Interviewer: The target is the C1q domain-containing protein from Pinctada imbricata: MYFFYSASGSICSFYVLLSHDLHLHIDTPVIFDDVNLNENGCYNNGDGVFVASLDGIYMFQWKITTHSGGYAGVYVEKNGKSVGMALQVRSDNGDVSHNSASDFAILRLQRGDHVYLVASLEDSFIHAGHSGFGGIYLTE

The starting minibinder is: MKEKRIRTKIVPFKEDGKDFFSLYIYIEDEDGNEEVFEALFEIINEEGYDDYWNFLGVKKIASN

Predicted complex (target, then binder):
């Protein structure tokens, strides 16, 4: 059986989306405000930060969409430091117009670690459609 | 405190006219015990978009 959320009351899982388009300065956290799933409340849709509830190995996944000649870039930060995983998209024309990219990361975390996406390009335009961020605990 | 080694393998496949890949995640402890997870993604080919992924879920498929 595939699961998207934890079976334990202390284990966090989340899947969050956007309610509106974002236009971000470089190094600005990407705040996914539209909560689809937030088991045990470890993702804060006010600042865009996931906080690990347990030591363990987690899988994160995200997708970023832009359009209409826009571009965007993101990377993953843990506790204020880049862990890499840069992802960039660019839309080439205004008529047929959406470009997306997706990636995942598998991270060893300690309880209390903060994980979030950050804009890697100045004036990143992130479209609300088909942009999202999620994470799930796998094992200790 | 155990140190664990993480390995991954991506296996694309087709089913019912749709494109998928499985991300296998192998997590091995210092004693050689291994847990294996399968994260399933659909690859979406939609007019007007570059291909993108929808995450469909993850399951544990083995341990020793």
């Amino acid at each position: 059986m595939y699961f998207f959320y934890s079976a334990s009351g202390s284990i966090c899982s989340f899947y969050v989306l956007l309610s509106h388009d974002l236009h971000l300065h470089i190094d600005t956290p990407v705040i996914f405000d539209d909560v689809n799933l937030n088991e045990n409340g470890c993702y804060n849709n006010g600042d865009g930060v996931f906080v690990a509830s347990l030591d363990g190995i987690y899988m994160f996944q995200w997708k970023i969409t832009t359009h209409s000649g826009g571009y965007a870039g993101v990377y993953v930060e843990k506790n204020g430091k880049s862990v890499g995983m840069a992802l960039q998209v660019r839309s080439d024309n205004g008529d047929v117009s959406h470009n997306s990219a997706s990636d995942f990361a598998i991270l060893r975390l300690q309880r209390g670690d903060h994980v979030y996406l950050v804009a890697s390009l100045e004036d990143s335009f992130i479209h609300a459609g088909h942009s999202g961020f999620g994470g799930i605990y796998l094992t200790e | 405190m155990k140190e664990k080694r993480i390995r991954t393998k991506i296996v694309p496949f087709k089913e019912d006219g749709k494109d998928f890949f499985s991300l296998y995640i192998y997590i091995e402890d210092e004693d050689g015990n291994e847990e294996v997870f399968e994260a399933l993604f659909e690859i979406i080919n939609e007019e007007g978009y570059d291909d993108y992924w929808n995450f469909l879920g993850v399951k544990k498929i083995a341990s020793n």

Designer: All structures and binding effects here come from computation, not measurement.

Interviewer: What does F37L/L40M/N54D do? The binder's Phe37 rests on target Leu138 and Thr139, Leu40 touches target Tyr2, and Asn54 hydrogen-bonds to target Lys63.

Designer: It ranks far worse, with no reliable placement on the target. Losing the aromatic ring may matter, but the three mutations can't be separated.

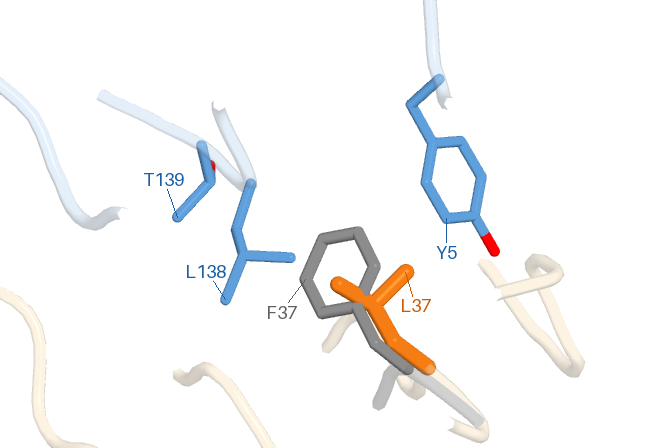
F37L near target Leu138 and Thr139, with the old side chain gray, the new one orange and target residues blue. Throughout, dashed lines are the polar contacts of just the one model drawn; some don't hold up in repeat predictions, and the text doesn't count them.

Interviewer: And W53A? Trp53 lies against target Ser102, Asp103 and Phe104, and its backbone hydrogen-bonds to Ser102.

Designer: That is predicted to weaken binding. Alanine only grazes target Lys63 and Ser102, and the hydrogen bond goes. A methyl group probably can't cover the surface the indole does.

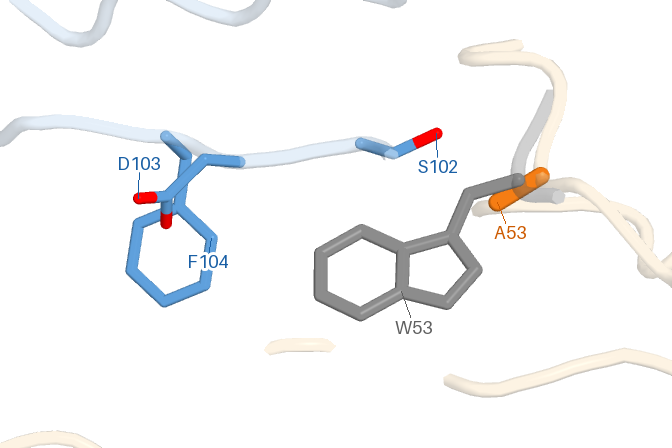
W53A beside target Ser102, Asp103 and Phe104.

Interviewer: Next is K4E/E35Q/L40K. Lys4 touches target Ile57 and bonds to the backbone of target Glu140, Glu35 bonds to target Thr139, and Leu40 meets target Tyr2.

Designer: The ranking is essentially unchanged. Glu4 trades the Glu140 bond for a salt bridge with target Arg108, while Gln35 and Lys40 keep the old contacts. These positions seem tolerant of charge changes.

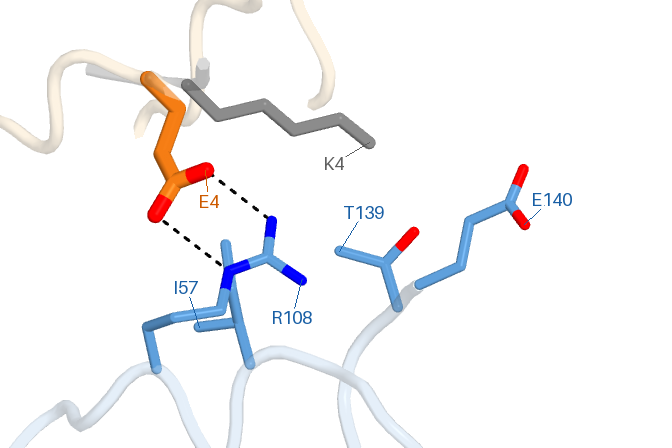
K4E with target Ile57, Arg108 and Glu140.

Interviewer: What about E35M/A39F/Y52F? Glu35 has its Thr139 bond, Ala39 touches target Met59, and Tyr52 sits on target Ser100 and His130.

Designer: This is a far poorer predicted binder, and no convincing complex emerges. Phenylalanine may crowd the space at 39, or the lost polar groups may matter.

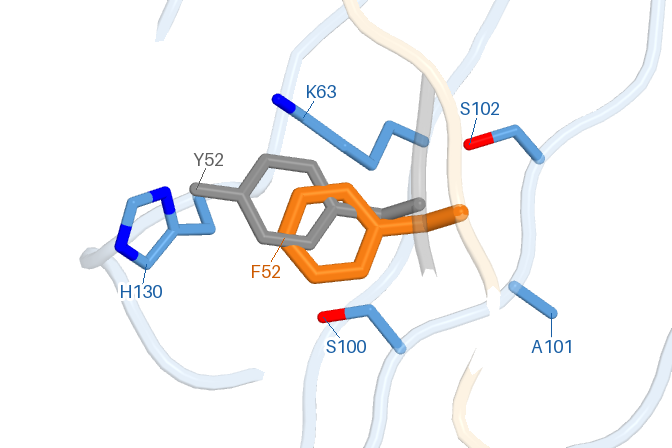
Y52F near target Lys63, Ser100 and His130.

Interviewer: Then I10K/E47P/N54E? Ile10 touches target Phe104, Glu47 has no lasting contact, and Asn54 bonds to target Lys63.

Designer: It ranks better and becomes the parent sequence. Glu54 forms a salt bridge with Lys63 and a hydrogen bond to target Tyr15. Lys10 and Pro47 make no stable contact, while binder Lys2 and Glu46 gain bonds to target Arg108 and His130. The charge pair is a plausible cause, though it isn't isolated. Aspartate at 54 accompanied the first step's loss, so charge alone may not suffice.

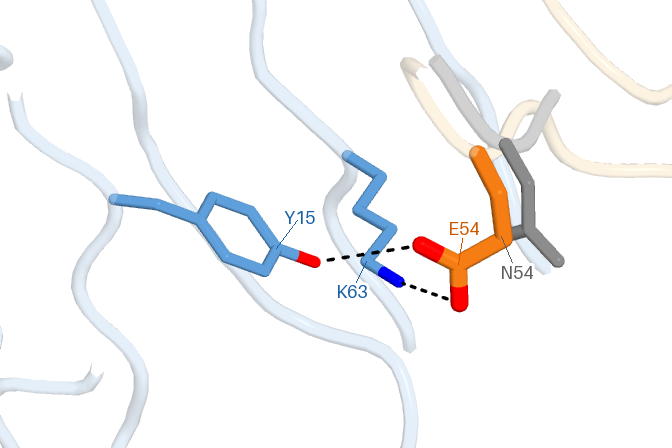
N54E with target Tyr15 and Lys63.

Interviewer: How does L40Y/Y52N/F55L fare? Leu40 now has no regular partner, Tyr52 touches target Ser100 and bonds to His130, and Phe55 covers target Met59 and Gln61.

Designer: The modelled interaction gets weaker. Asn52 bonds to target Lys63 instead, Leu55 keeps only Gln61, and Tyr40 finds no partner. Giving up two aromatic side chains likely costs packing.

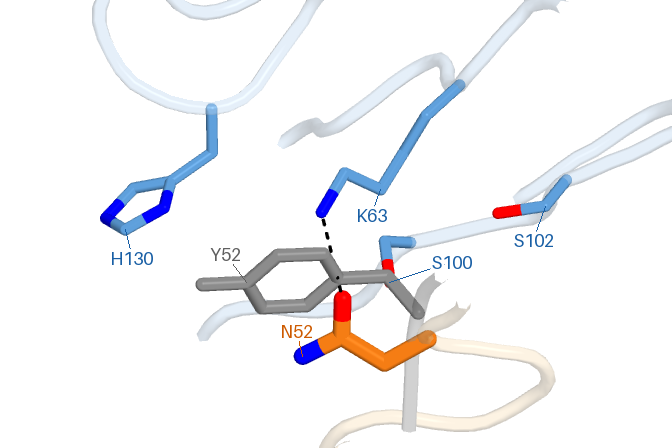
Y52N among target Lys63, Ser100 and His130.

Interviewer: And W53S, replacing the indole on target Ser102, Asp103 and Phe104?

Designer: It ranks worse. Serine keeps the backbone bond to Ser102 and adds another through its side chain, but the packing disappears. Hydrogen bonding apparently can't replace the ring.

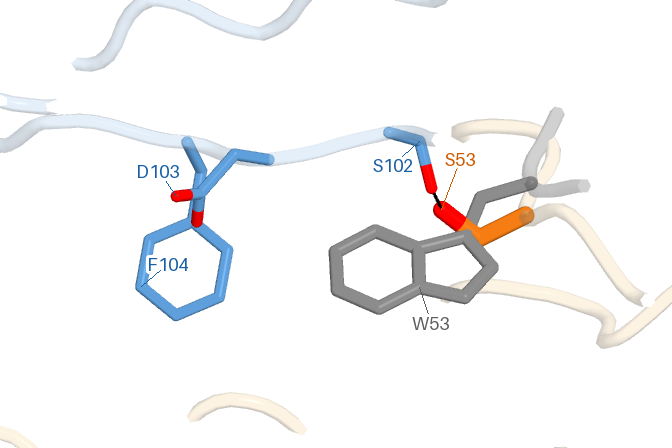
W53S beside target Ser102, Asp103 and Phe104.

Interviewer: What of D50A? Asp50 rests against target Asn99 and Ser100.

Designer: Predicted binding stays about level, so the parent sequence stands. Alanine still touches Asn99, and the carboxylate seems dispensable.

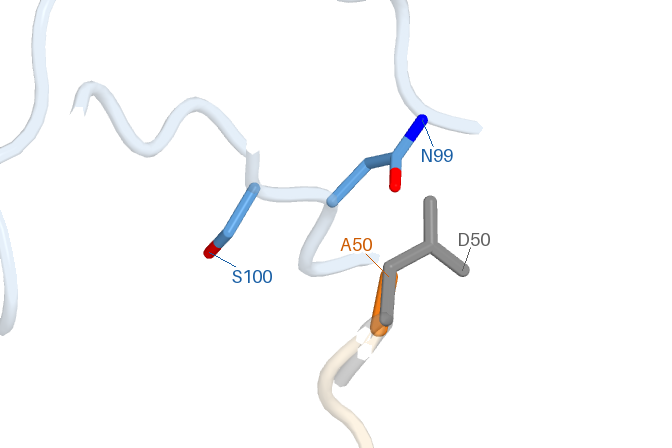
D50A next to target Asn99 and Ser100.

Interviewer: Now F37V/D50Q/V58Y. Phe37 covers target Leu138 and Thr139, and Asp50 meets target Asn99 and Ser100. Val58 touches target Ile136 and Leu138 and pairs backbones with target Phe3.

Designer: That gives a poorer predicted binder. Val37 and Gln50 only skim their partners, and Tyr58 retains just Ile136. Thinner coverage of Leu138 may contribute.

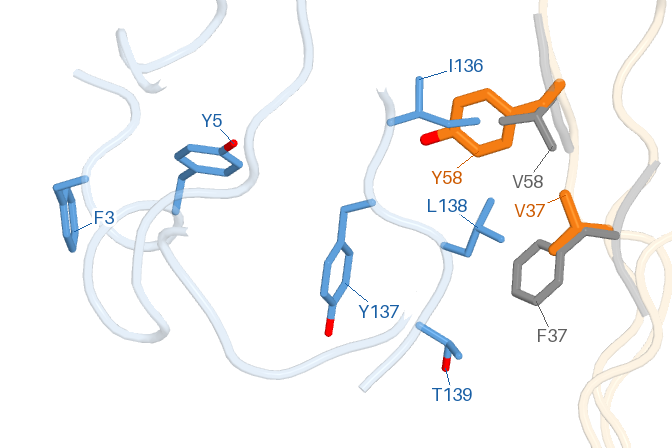
V58Y and F37V around target Phe3, Ile136, Leu138 and Thr139.

Interviewer: What happens with Y52Q alone, at the tyrosine contacting target Ser100 and His130?

Designer: It is predicted to weaken binding. Glutamine bonds to target Lys63, as asparagine does, and both Tyr52's and Glu46's bonds to His130 are lost. Tyrosine seems better suited because it offers a ring and a hydroxyl that reaches the histidine.

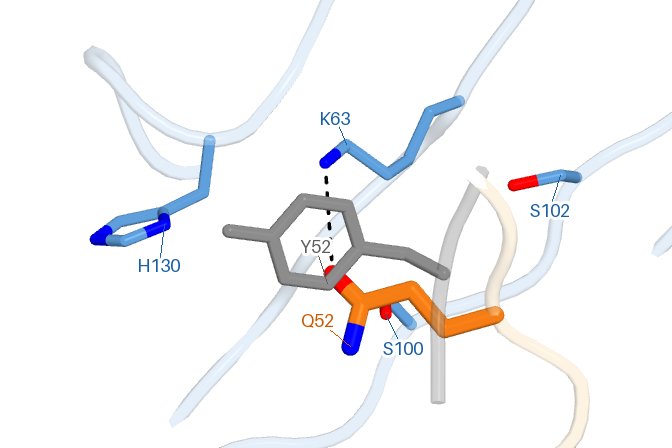
Y52Q with target Lys63, Ser100 and His130.

Interviewer: And L23M/F37L/V58I? Leu23 touches target Phe104, while Phe37 and Val58 share target Leu138.

Designer: It ranks far worse, with no dependable docking arrangement. F37L also appears in the first step, which casts suspicion on it without proving it responsible.

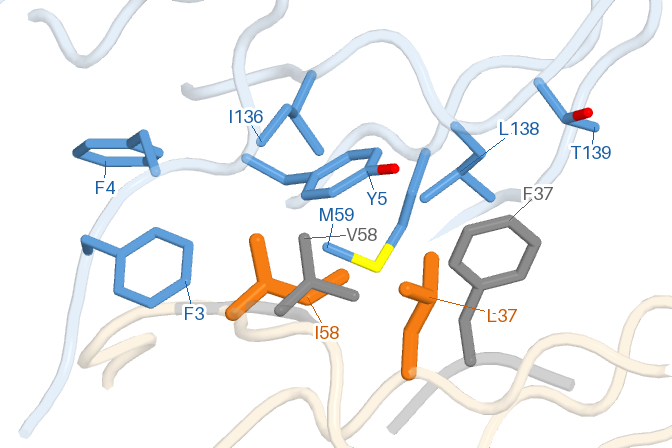
V58I and F37L near target Ile136, Leu138 and Thr139.

Interviewer: What does E38R do, given that Glu38 has no lasting target contact in the parent sequence?

Designer: The ranking hardly moves. Arginine finds no steady partner either, which probably explains why reversing the charge matters little. The mutation isn't kept.

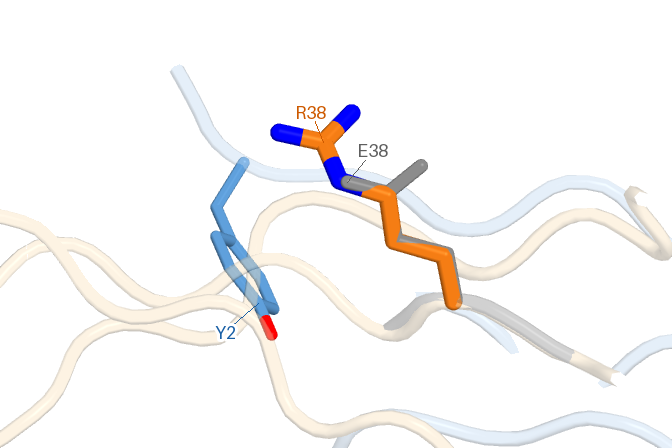
E38R with target Tyr2.

Interviewer: Next, I27H/F37P/F41L. Ile27 touches target Ile57 and Thr139, Phe37 target Leu138 and Thr139, and Phe41 target Met59 and Gln61.

Designer: The result is a much poorer predicted binder whose position is uncertain. Proline may disrupt the strand by removing a backbone hydrogen-bond donor, and the other mutations reduce hydrophobic surface.

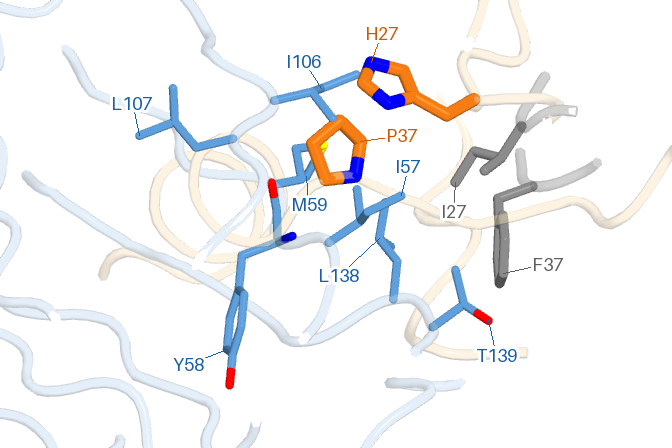
F37P and I27H, overlaid on the parent's pose, near target Ile57, Leu138 and Thr139.

Interviewer: How about I44D/W53I/F55I? Ile44 has no stable contact, Trp53 spans target Ser102 to Phe104, and Phe55 covers target Met59 and Gln61.

Designer: The modelled interaction gets much weaker. Ile55 keeps both partners and Asp44 has none, but Ile53 merely brushes target Gln61 and Ser102. That fits the earlier losses at 53, although the other mutations may add to it.

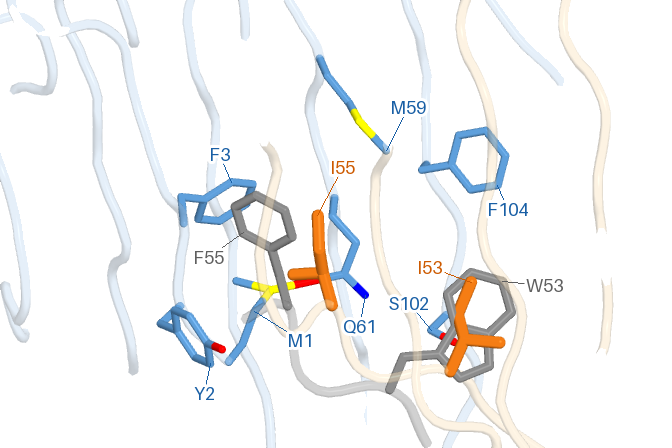
W53I and F55I near target Met59, Gln61, Ser102 and Phe104.

Interviewer: And V58I by itself? Val58 sits on target Ile136 and Leu138, with its backbone bonded to target Phe3.

Designer: It ranks about the same and isn't carried forward. Isoleucine keeps the packing and reaches target Phe4, but the Phe3 bond goes. So the earlier L23M/F37L/V58I loss more likely involves the other two mutations.

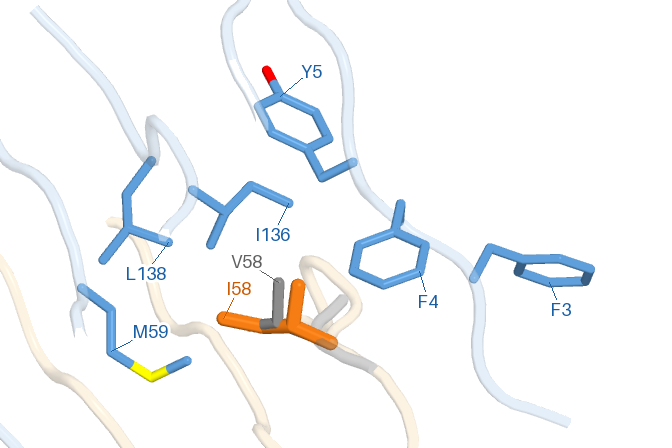
V58I among target Phe3, Phe4, Ile136 and Leu138.

Interviewer: What about D50G, at the aspartate against target Asn99 and Ser100?

Designer: It is predicted to strengthen binding greatly and becomes the parent sequence. Glycine itself makes only faint contact, but neighbouring binder Tyr49 gains backbone hydrogen bonds to Ser100. Since alanine brings no gain, removing the charge is unlikely to be the reason. Glycine's flexibility, or its lack of a side chain, probably lets the backbones pair more closely.

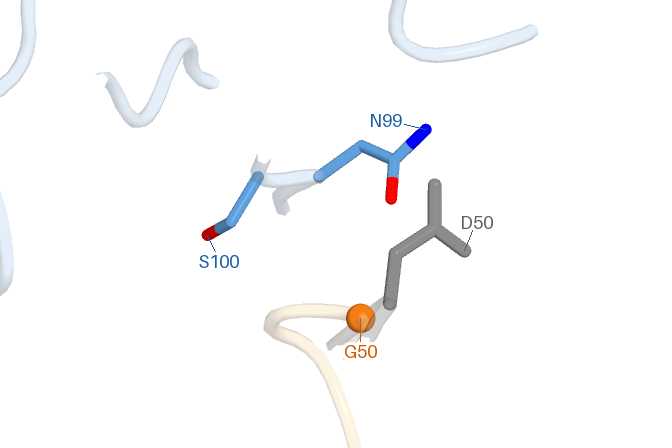
D50G beside target Asn99 and Ser100.

Interviewer: And G48I? Gly48, in a loop, pairs its backbone with target His98.

Designer: That ranks worse. Isoleucine leans on His98, but the backbone bond is lost. A branched side chain may disfavor the loop shape that bond requires.

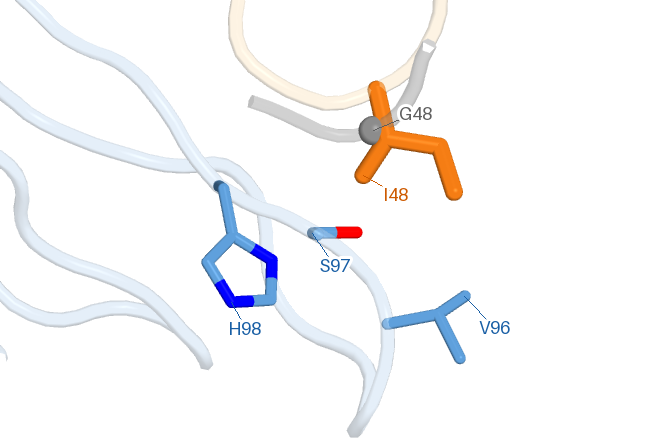
G48I near target Ser97 and His98.

Interviewer: Which design comes out best overall?

Designer: The one carrying I10K/E47P/N54E/D50G, which ranks far better than the start and has a confidently predicted interface: MKEKRIRTKKVPFKEDGKDFFSLYIYIEDEDGNEEVFEALFEIINEPGYGDYWEFLGVKKIASN

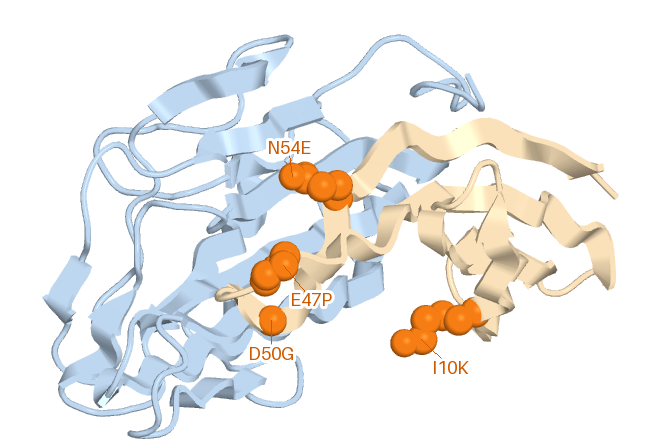
The whole final complex, with the target pale blue, the binder pale orange and side chains that differ from the start as orange spheres.

Interviewer: So what does this target want from a binder?

Designer: The predictions favor close backbone pairing with target His98, Ser100 and Ser102, helped by glycines at binder positions 48 and 50. They favor tryptophan at 53, over target Ser102 to Phe104, and tyrosine at 52, reaching target His130. Glutamate at 54 complements target Lys63, though its benefit appears only alongside other mutations.

The preferred designs also keep hydrophobic cover on the target's strands: binder Ile6, Leu23, Ile25 and Ile27 over target Ile57, Phe104 and Ile106; Ala39, Phe41 and Phe55 around target Met59 and Gln61; and Phe37, with valine or isoleucine at 58, on target Leu138. The case for those phenylalanines rests on combined mutations. Positions 4, 35, 38 and 40 appear more forgiving of charge changes.

The predictions argue against shrinking the aromatic side chains, trading their packing for an extra hydrogen bond, or adding bulk where the backbones meet.